# Side-chain swaps in a nanobody against RecX

The nanobody covered a mostly helical surface of the regulatory protein RecX from Veillonellaceae, where aromatic and aliphatic side chains lay among polar and charged ones.

Target sequence: MDYREAYEKALQLLNVRFLSEGELKAKLRRRGVDDDVLKDVVAALEGEHFLDDQRLARDVYRYYARKGQYGHLYIVNRLRRRCLPVPEDVERPDEYALAGNLVKRKFSYRADEARKAARFLQYRGFSPSVIRDVLEDFTVH

Starting nanobody: QVQLQESGGGLVQAGGSLRLSCAASGSIISNFPMTWYRQAPGKQREWVATMFSRGQTRYASSVEGRFTLSRDNAKNTVYLQMNSLKPEDTAVYYCNLLVGAKHYWGQGTQVTVSS

A model of the two together, with the target as the first chain:
Amino acid sequence: MDYREAYEKALQLLNVRFLSEGELKAKLRRRGVDDDVLKDVVAALEGEHFLDDQRLARDVYRYYARKGQYGHLYIVNRLRRRCLPVPEDVERPDEYALAGNLVKRKFSYRADEARKAARFLQYRGFSPSVIRDVLEDFTVH
Amino acid sequence: QVQLQESGGGLVQAGGSLRLSCAASGSIISNFPMTWYRQAPGKQREWVATMFSRGQTRYASSVEGRFTLSRDNAKNTVYLQMNSLKPEDTAVYYCNLLVGAKHYWGQGTQVTVSS
């Protein structure tokens, strides 16, 4: 696939949704585009503002943060799966407040449910310190 | 054939507003990215803003917060609302439709911002 064909395919893919540079490279490489052509296509698309990993990373981070159900670690994992950096200029979730609210709705604060609540919070990407602090309510009452 | 016609340029005082239009024929503008560029005398052409086919928008940092893209699919037209205009916004503004790998350009519309 030559430069023109690869560039056209890249635009078709980007018209479906915004992609990271890494996502676009993987899709084009799978279609048999050589690395030299890939570099040129990506450089052109970045210069024309069709690729912008920093902007996309901020949008993805904010999307998950606004859901009110995920800790920072979950969002970092979602970014990594999309070949995106972790943005430095976004507001992180209030993990203690969110984790507390989720546990309040799902668990009875019995000591025998503490392990289940910890796994639930860990899966949602809350930090170990936040999980420990929230679970103290299970041991007090 | 794809043809683009810009309109809405003119002379305006600093702090004023203008709305530019880019009307297309020969292609459906909402199927492809549409980009506004501008070029001042003696300078290289500068990216201003892009509307993607799905309606997402991106802006150059120099105009973000002041310029807004919108689209009327029934009229096959994209608009650039330019508020809080500065003398440095003085340029010929061009719209560009990117169909496949081919860029189609309008003739441009002059925007002049006096101090």
């Amino acid at each position: 696939m030559d430069y023109r064909e690869a560039y056209e395919k890249a635009l078709q893919l980007l018209n479906v949704r915004f992609l990271s540079e890494g996502e676009l490279k993987a899709k084009l490489r799978r279609r048999g585009v050589d690395d030299d052509v890939l570099k040129d296509v990506v450089a052109a698309l970045e210069g024309e503002h069709f690729l912008d990993d920093q902007r996309l990373a901020r949008d993805v981070y904010r999307y998950y943060a606004r859901k009110g159900q995920y800790g920072h670690l979950y969002i970092v994992n979602r970014l990594r799966r999309r070949c995106l950096p972790v943005p430095e200029d976004v507001e992180r979730p209030d993990e203690y407040a969110l984790a507390g609210n989720l546990v309040k709705r799902k668990f009875s604060y019995r000591a025998d449910e503490a392990r289940k609540a910890a796994r639930f919070l860990q899966y949602r990407g809350f930090s170990p310190s936040v999980i420990r602090d929230v679970l103290e309510d299970f041991t007090v009452h | 054939q794809v043809q683009l016609q810009e309109s809405g340029g003119g002379l305006v005082q600093a702090g004023g507003s203008l709305r530019l239009s880019c009307a297309a024929s020969g292609s459906i503008i909402s199927n492809f990215p549409m980009t506004w560029y501008r070029q001042a005398p003696g300078k290289q052409r500068e990216w201003v803003a892009t509307m993607f086919s799905r309606g997402q928008t991106r802006y150059a940092s120099s105009v973000e917060g002041r310029f807004t893209l919108s689209r009327d699919n029934a009229k096959n037209t994209v608009y650039l609302q330019m508020n809080s205009l500065k003398p440095e916004d003085t340029a010929v503004y061009y719209c560009n439709l990117l169909v496949g790998a081919k860029h189609y350009w309008g003739q441009g519309t002059q925007v002049t911002v006096s101090s």

Residues are numbered sequentially along each chain, not by an antibody scheme. All structures and outcomes were computed, so each statement about binding is a prediction from a modeled interface, not a measurement.

At the start, the binder's CDR1 touched target Phe50, CDR2 reached Asn15, Val16, Phe18, Phe50 and Arg55, and CDR3 met Tyr7, Leu11, Glu48 and Phe50. In the framework, Trp47 rested on target His49, and Glu64 formed a salt bridge with target Arg55. Every swap was made in the binder, and each mutant was compared with the template, the best design up to that point.

## His103 to Val

Swapping His103 to Val in CDR3 was strongly disfavored by the calculation. The histidine had rested against target Glu48, whereas the mutant could not be placed reliably on RecX. Valine is shorter and has no side-chain hydrogen-bond donor, which may make it a poor neighbor for a carboxylate.

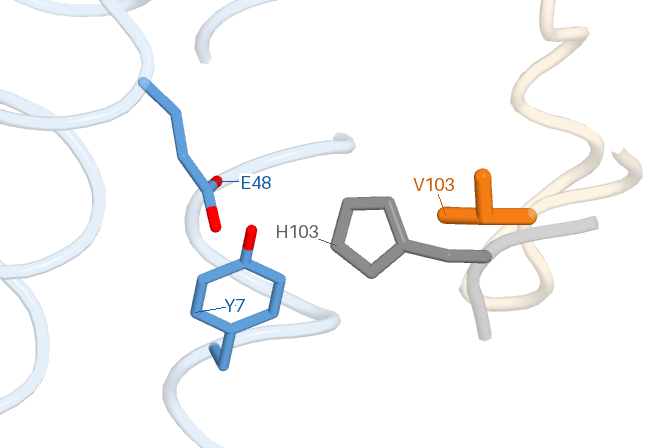
His103 to Val, with the old side chain in gray, the new one in orange, and target Tyr7 and Glu48 in blue. Here and below, any dashes link polar atoms that lie close in one sampled model; the description keeps to bonds found in a majority of the models.

## Pro33 to Val and Leu98 to Gly

With Pro33 to Val in CDR1 and Leu98 to Gly in CDR3, predicted affinity decreased sharply. Both original residues had touched target Phe50, and Leu98 also met Tyr7 and Leu11. No dependable binding geometry emerged. Glycine probably left that hydrophobic patch uncovered, although this mutant did not separate the two swaps.

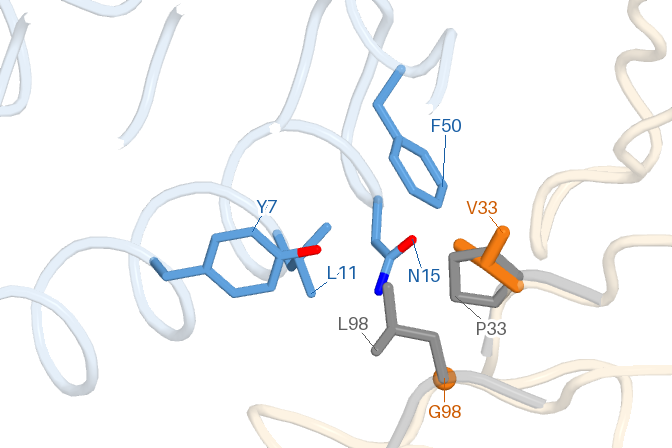
Leu98 to Gly and Pro33 to Val, overlaid on the template's pose, with target Tyr7, Leu11, Asn15 and Phe50.

## Leu98 to Val

The predicted effect of Leu98 to Val in CDR3 was positive, and this mutant became the template. Valine touched target Tyr7, Leu11 and Phe50 just as leucine had, so the contacts alone did not explain the gain. A more compact hydrophobic group may have fitted the same patch with less strain.

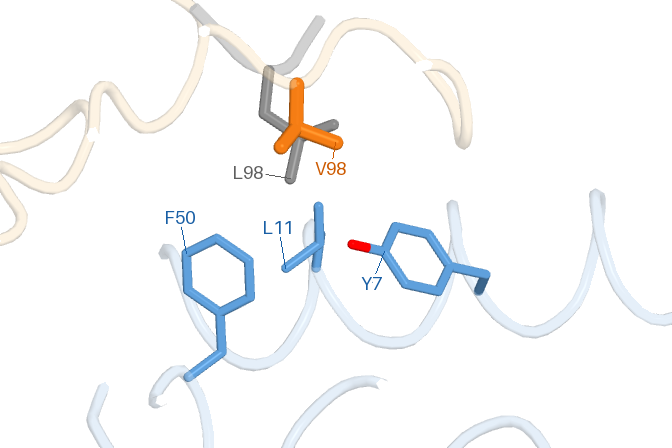
Leu98 to Val beside target Tyr7, Leu11 and Phe50.

## Pro33 to Val and Arg54 to Asn

Combining Pro33 to Val in CDR1 with Arg54 to Asn in CDR2 increased predicted affinity, and both were carried forward. Val33 kept proline's contact with target Phe50 and added Leu11. Where Arg54 had simply leaned on target Asn15, the asparagine also hydrogen-bonded to the backbone of Asn15 and Val16.

Elsewhere, binder Phe52 gained target Leu14 and Asn15, and binder Trp47 reached target Arg55. Wider hydrophobic coverage and a short amide suited to exposed backbone could each have helped, but neither swap was tested alone.

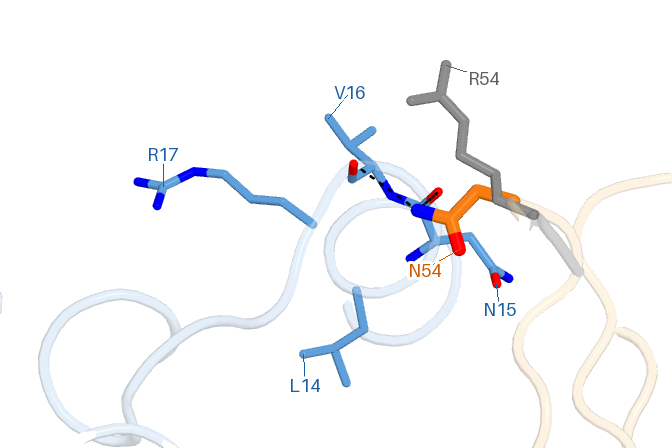
Arg54 to Asn with target Leu14, Asn15, Val16 and Arg17.

## Ser53 to Pro

Ser53 to Pro in CDR2 left predicted affinity about the same, and the template stayed. Serine had hydrogen-bonded to target Asn15 through both backbone and side chain. Proline, which has no donor, merely rested against it. Binder Asn54 gained a backbone hydrogen bond to Asn15 while losing its bond to target Val16, so the rearrangement may have roughly balanced out.

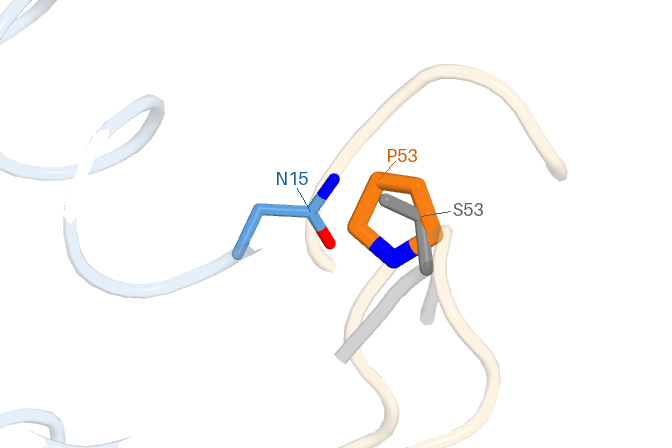
Ser53 to Pro next to target Asn15.

## Phe52 to Gly

The mutant carrying Phe52 to Gly in CDR2 was far inferior by the score. The ring had lain against target Leu14, Asn15, Phe18 and Phe50, while glycine only grazed Asn15 and Phe50. Binder Val98 also lost target Leu11 and Phe50, and binder Asn54 lost its bond to Val16. New hydrogen bonds from binder Thr50 and Gln56 to the target backbone apparently could not replace a large aromatic group.

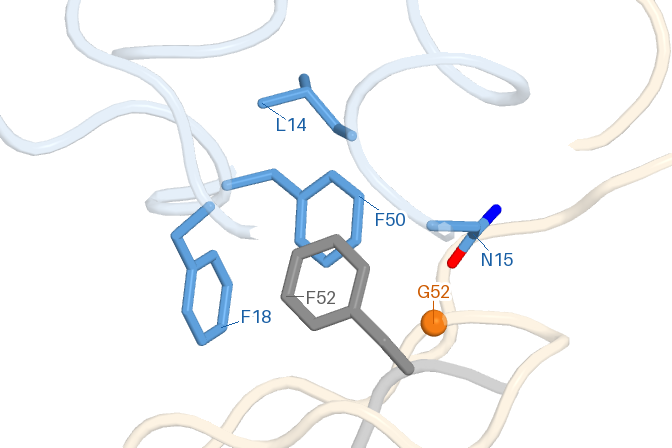
Phe52 to Gly among target Leu14, Asn15, Phe18 and Phe50.

## Val98 to Trp

Val98 to Trp in CDR3 had a large negative predicted effect. Valine had sat against target Tyr7, Leu11 and Phe50, but with tryptophan the model settled on no trustworthy complex. The indole was probably too bulky, consistent with valine's earlier advantage over leucine.

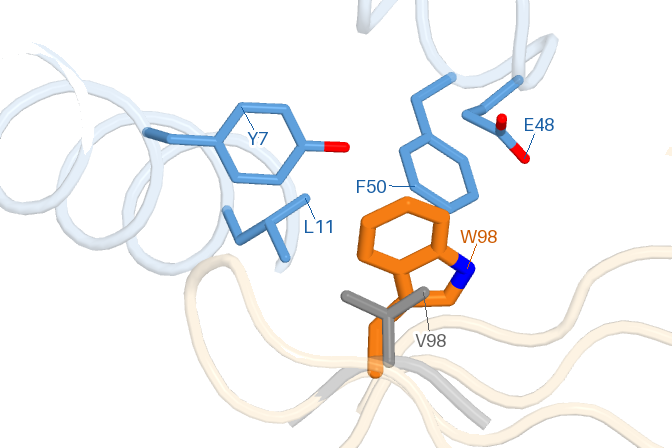
Val98 to Trp with target Tyr7, Leu11, Glu48 and Phe50.

## Ser53 to Asp

The calculation was essentially indifferent to Ser53 to Asp in CDR2, and the swap was not kept. Aspartate preserved the backbone hydrogen bond to target Asn15 but lost the one made by serine's hydroxyl. As with proline, this suggested that the hydroxyl contributed little.

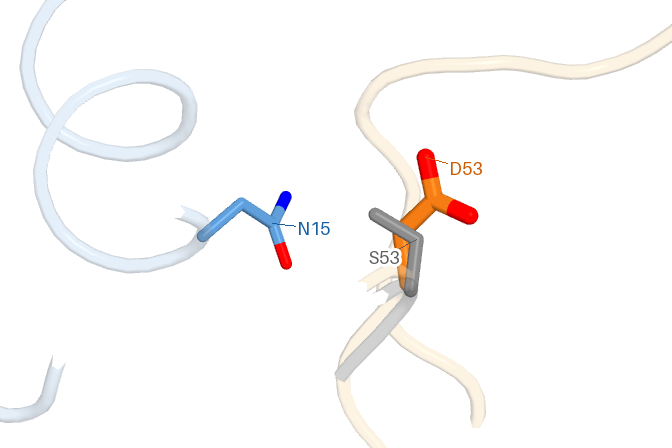
Ser53 to Asp beside target Asn15.

## Ile28 to Thr, Ser53 to Pro and Arg58 to Ser

Together, Ile28 to Thr in CDR1 and Ser53 to Pro and Arg58 to Ser in CDR2 were favored by the calculation, giving a new template. Position 28 made no lasting target contact in either form. Pro53 again traded hydrogen bonds for packing on target Asn15, with the same shift at binder Asn54, and binder Phe52 now reached target Leu11.

Ser58 kept arginine's contacts with target Phe18 and Arg55 without holding a positive charge near the latter. Hydrogen bonds from binder Arg58 to the target His49 backbone and from binder Tyr59 to target Arg55 disappeared. Since Pro53 alone had been neutral, relief of charge repulsion was a plausible explanation, though a role for Thr28 or the combination remained possible.

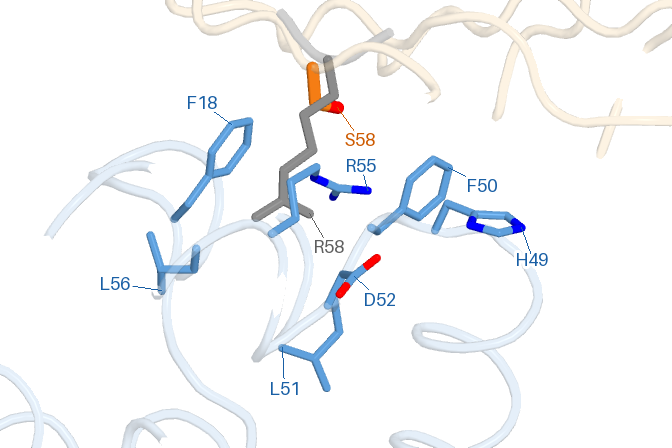
Arg58 to Ser amid target residues including Phe18, His49, Phe50 and Arg55.

## Thr35 to Ile and Asn54 to Thr

Predicted affinity decreased greatly with Thr35 to Ile in CDR1 and Asn54 to Thr in CDR2. Isoleucine pressed on target Phe50, which threonine had only brushed. Thr54 still hydrogen-bonded to target Asn15, but its side chain no longer bonded to that residue's backbone. Binder Val33 and Phe52 both lost target Leu11, and binder Gln56 lost target Arg17. Either swap may have nudged the loops out of position.

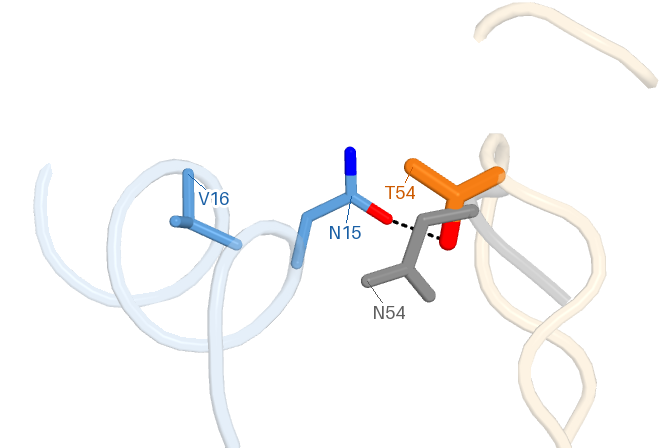
Asn54 to Thr with target Asn15 and Val16.

## Pro53 to Lys and Thr57 to Leu

The CDR2 pair Pro53 to Lys and Thr57 to Leu was heavily disfavored by the calculation. Lysine stayed against target Asn15 and added a backbone hydrogen bond, while position 57 still only skimmed target Phe18. Binder Phe52 lost target Leu11, and binder Asn54 exchanged a bond to Asn15 for one to Val16. The loop may have shifted, but these modest changes did not clearly account for so large a drop.

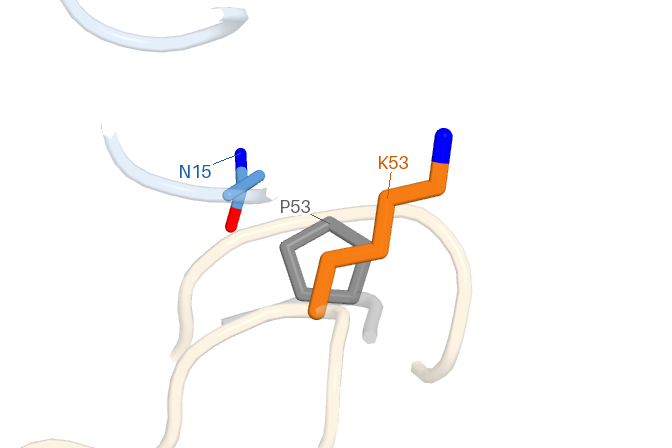
Pro53 to Lys next to target Asn15.

## Thr57 to Glu

Thr57 to Glu in CDR2 had a negligible predicted effect, leaving the template unchanged. Both residues made only glancing contact with target Phe18, so the new charge probably lay too far toward the edge of the interface to matter.

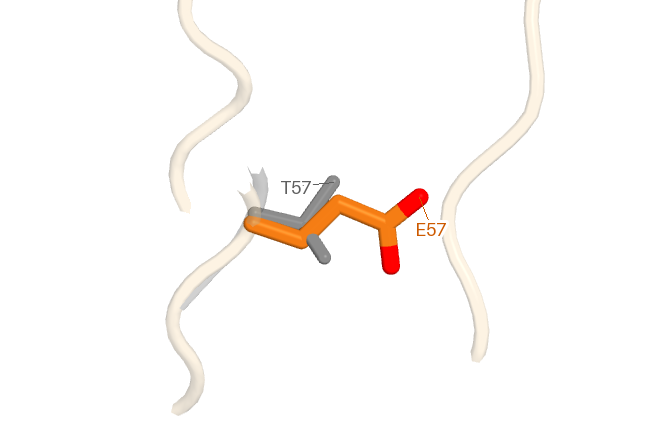
Thr57 to Glu, with no target residue near enough to be drawn.

## Ser58 to Ala

The Ser58 to Ala mutant in CDR2 was about level with the template by the score, and serine was retained. Alanine touched target Phe18 and Arg55 as serine had. The hydroxyl therefore seemed dispensable, with either small, uncharged side chain suiting this spot.

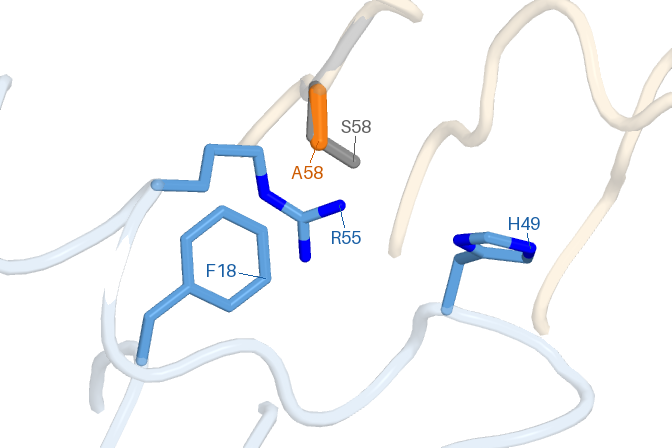
Ser58 to Ala beside target Phe18, His49 and Arg55.

## Phe52 to Glu and His103 to Tyr

For Phe52 to Glu in CDR2 with His103 to Tyr in CDR3, the predicted effect was strongly negative. In the template, Phe52 touched target Leu11, Leu14, Asn15, Phe18 and Phe50, and His103 hydrogen-bonded to target Glu48. The mutant's placement was too uncertain to read contacts from. Burying a carboxylate among hydrophobic residues was likely costly, though the larger tyrosine may also have interfered.

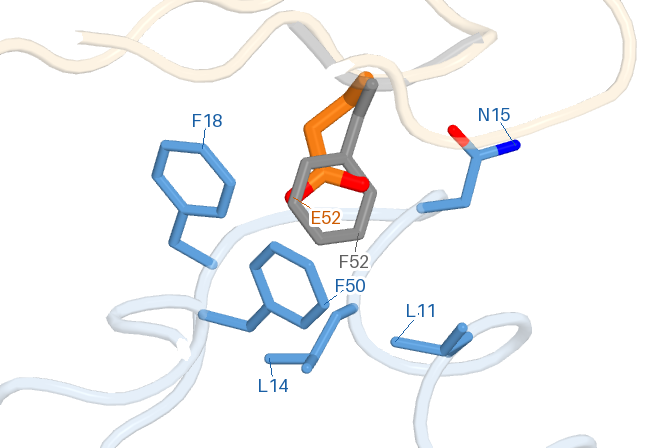
Phe52 to Glu, overlaid on the template's pose, with target Leu11, Leu14, Asn15, Phe18 and Phe50.

## Gln56 to Ile and Gly100 to Asn

Gln56 to Ile in CDR2 and Gly100 to Asn in CDR3 gave a mutant far inferior by the score. Glutamine had hydrogen-bonded to the backbone of target Leu14 and Phe18 and lain against Arg17 and Phe18. Isoleucine kept only the packing on Phe18, and binder Phe52 lost target Leu11.

Gly100 had lightly touched target Tyr7, Glu8 and Leu11, whereas Asn100 formed backbone hydrogen bonds to Arg4 and Glu8. Losing glutamine's polar anchor may have outweighed these, or the loop may have needed glycine's flexibility.

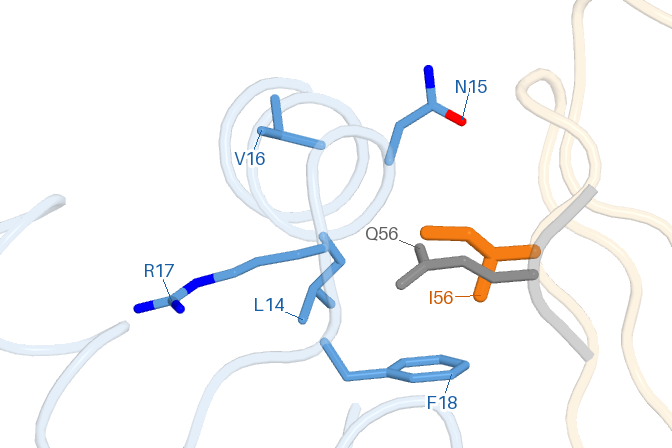
Gln56 to Ile along target Leu14, Asn15, Val16, Arg17 and Phe18.

## Pro53 to Tyr, Ser58 to Glu and His103 to Lys

Introducing Pro53 to Tyr and Ser58 to Glu in CDR2 with His103 to Lys in CDR3 decreased predicted affinity steeply. The original residues had met target Asn15, Phe18, Arg55 and Glu48, but the mutant yielded no credible arrangement on RecX. Glutamate near target Arg55 and lysine near target Glu48 looked complementary in charge. Poor steric fit could have overridden that, although no single swap could be blamed.

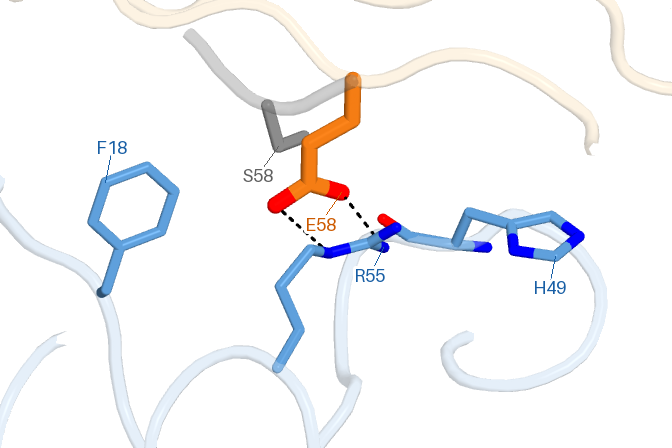
Ser58 to Glu with target Phe18, His49 and Arg55.

## The resulting nanobody

The best design carried Ile28 to Thr, Pro33 to Val, Ser53 to Pro, Arg54 to Asn, Arg58 to Ser and Leu98 to Val. It was far superior to the start by the score, and its interface was modeled with confidence. Binder Glu64, however, no longer paired with target Arg55 and lay near the similarly charged target Asp59.

Final sequence: QVQLQESGGGLVQAGGSLRLSCAASGSTISNFVMTWYRQAPGKQREWVATMFPNGQTSYASSVEGRFTLSRDNAKNTVYLQMNSLKPEDTAVYYCNLVVGAKHYWGQGTQVTVSS

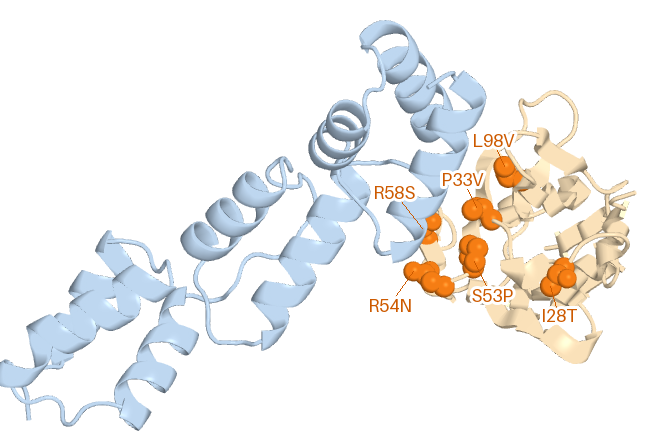
The whole final complex, with the target in pale blue, the binder in pale orange, and side chains that differ from the start as orange spheres.

## What this target wants from a binder

The predictions favored hydrophobic coverage of target Tyr7, Leu11, Leu14, Phe18 and Phe50, supplied by an aromatic ring at binder position 52 and compact valines at 33 and 98. Around that core, the preferred design used the amides of Asn54 and Gln56 to hydrogen-bond to the target backbone, and His103 to engage target Glu48. The evidence for positions 33, 54 and 56 came only from combined swaps.

Near target Arg55, a small neutral residue suited binder position 58, with serine and alanine about equal. Binder position 53 accepted serine, proline or aspartate, and 57 accepted threonine or glutamate.

The calculations argued most directly against removing the ring at 52, overfilling 98 or placing valine at 103. They also suggested avoiding a positive charge at 58, and distrusting new hydrogen bonds when they came with lost packing on target Leu11 or Phe50.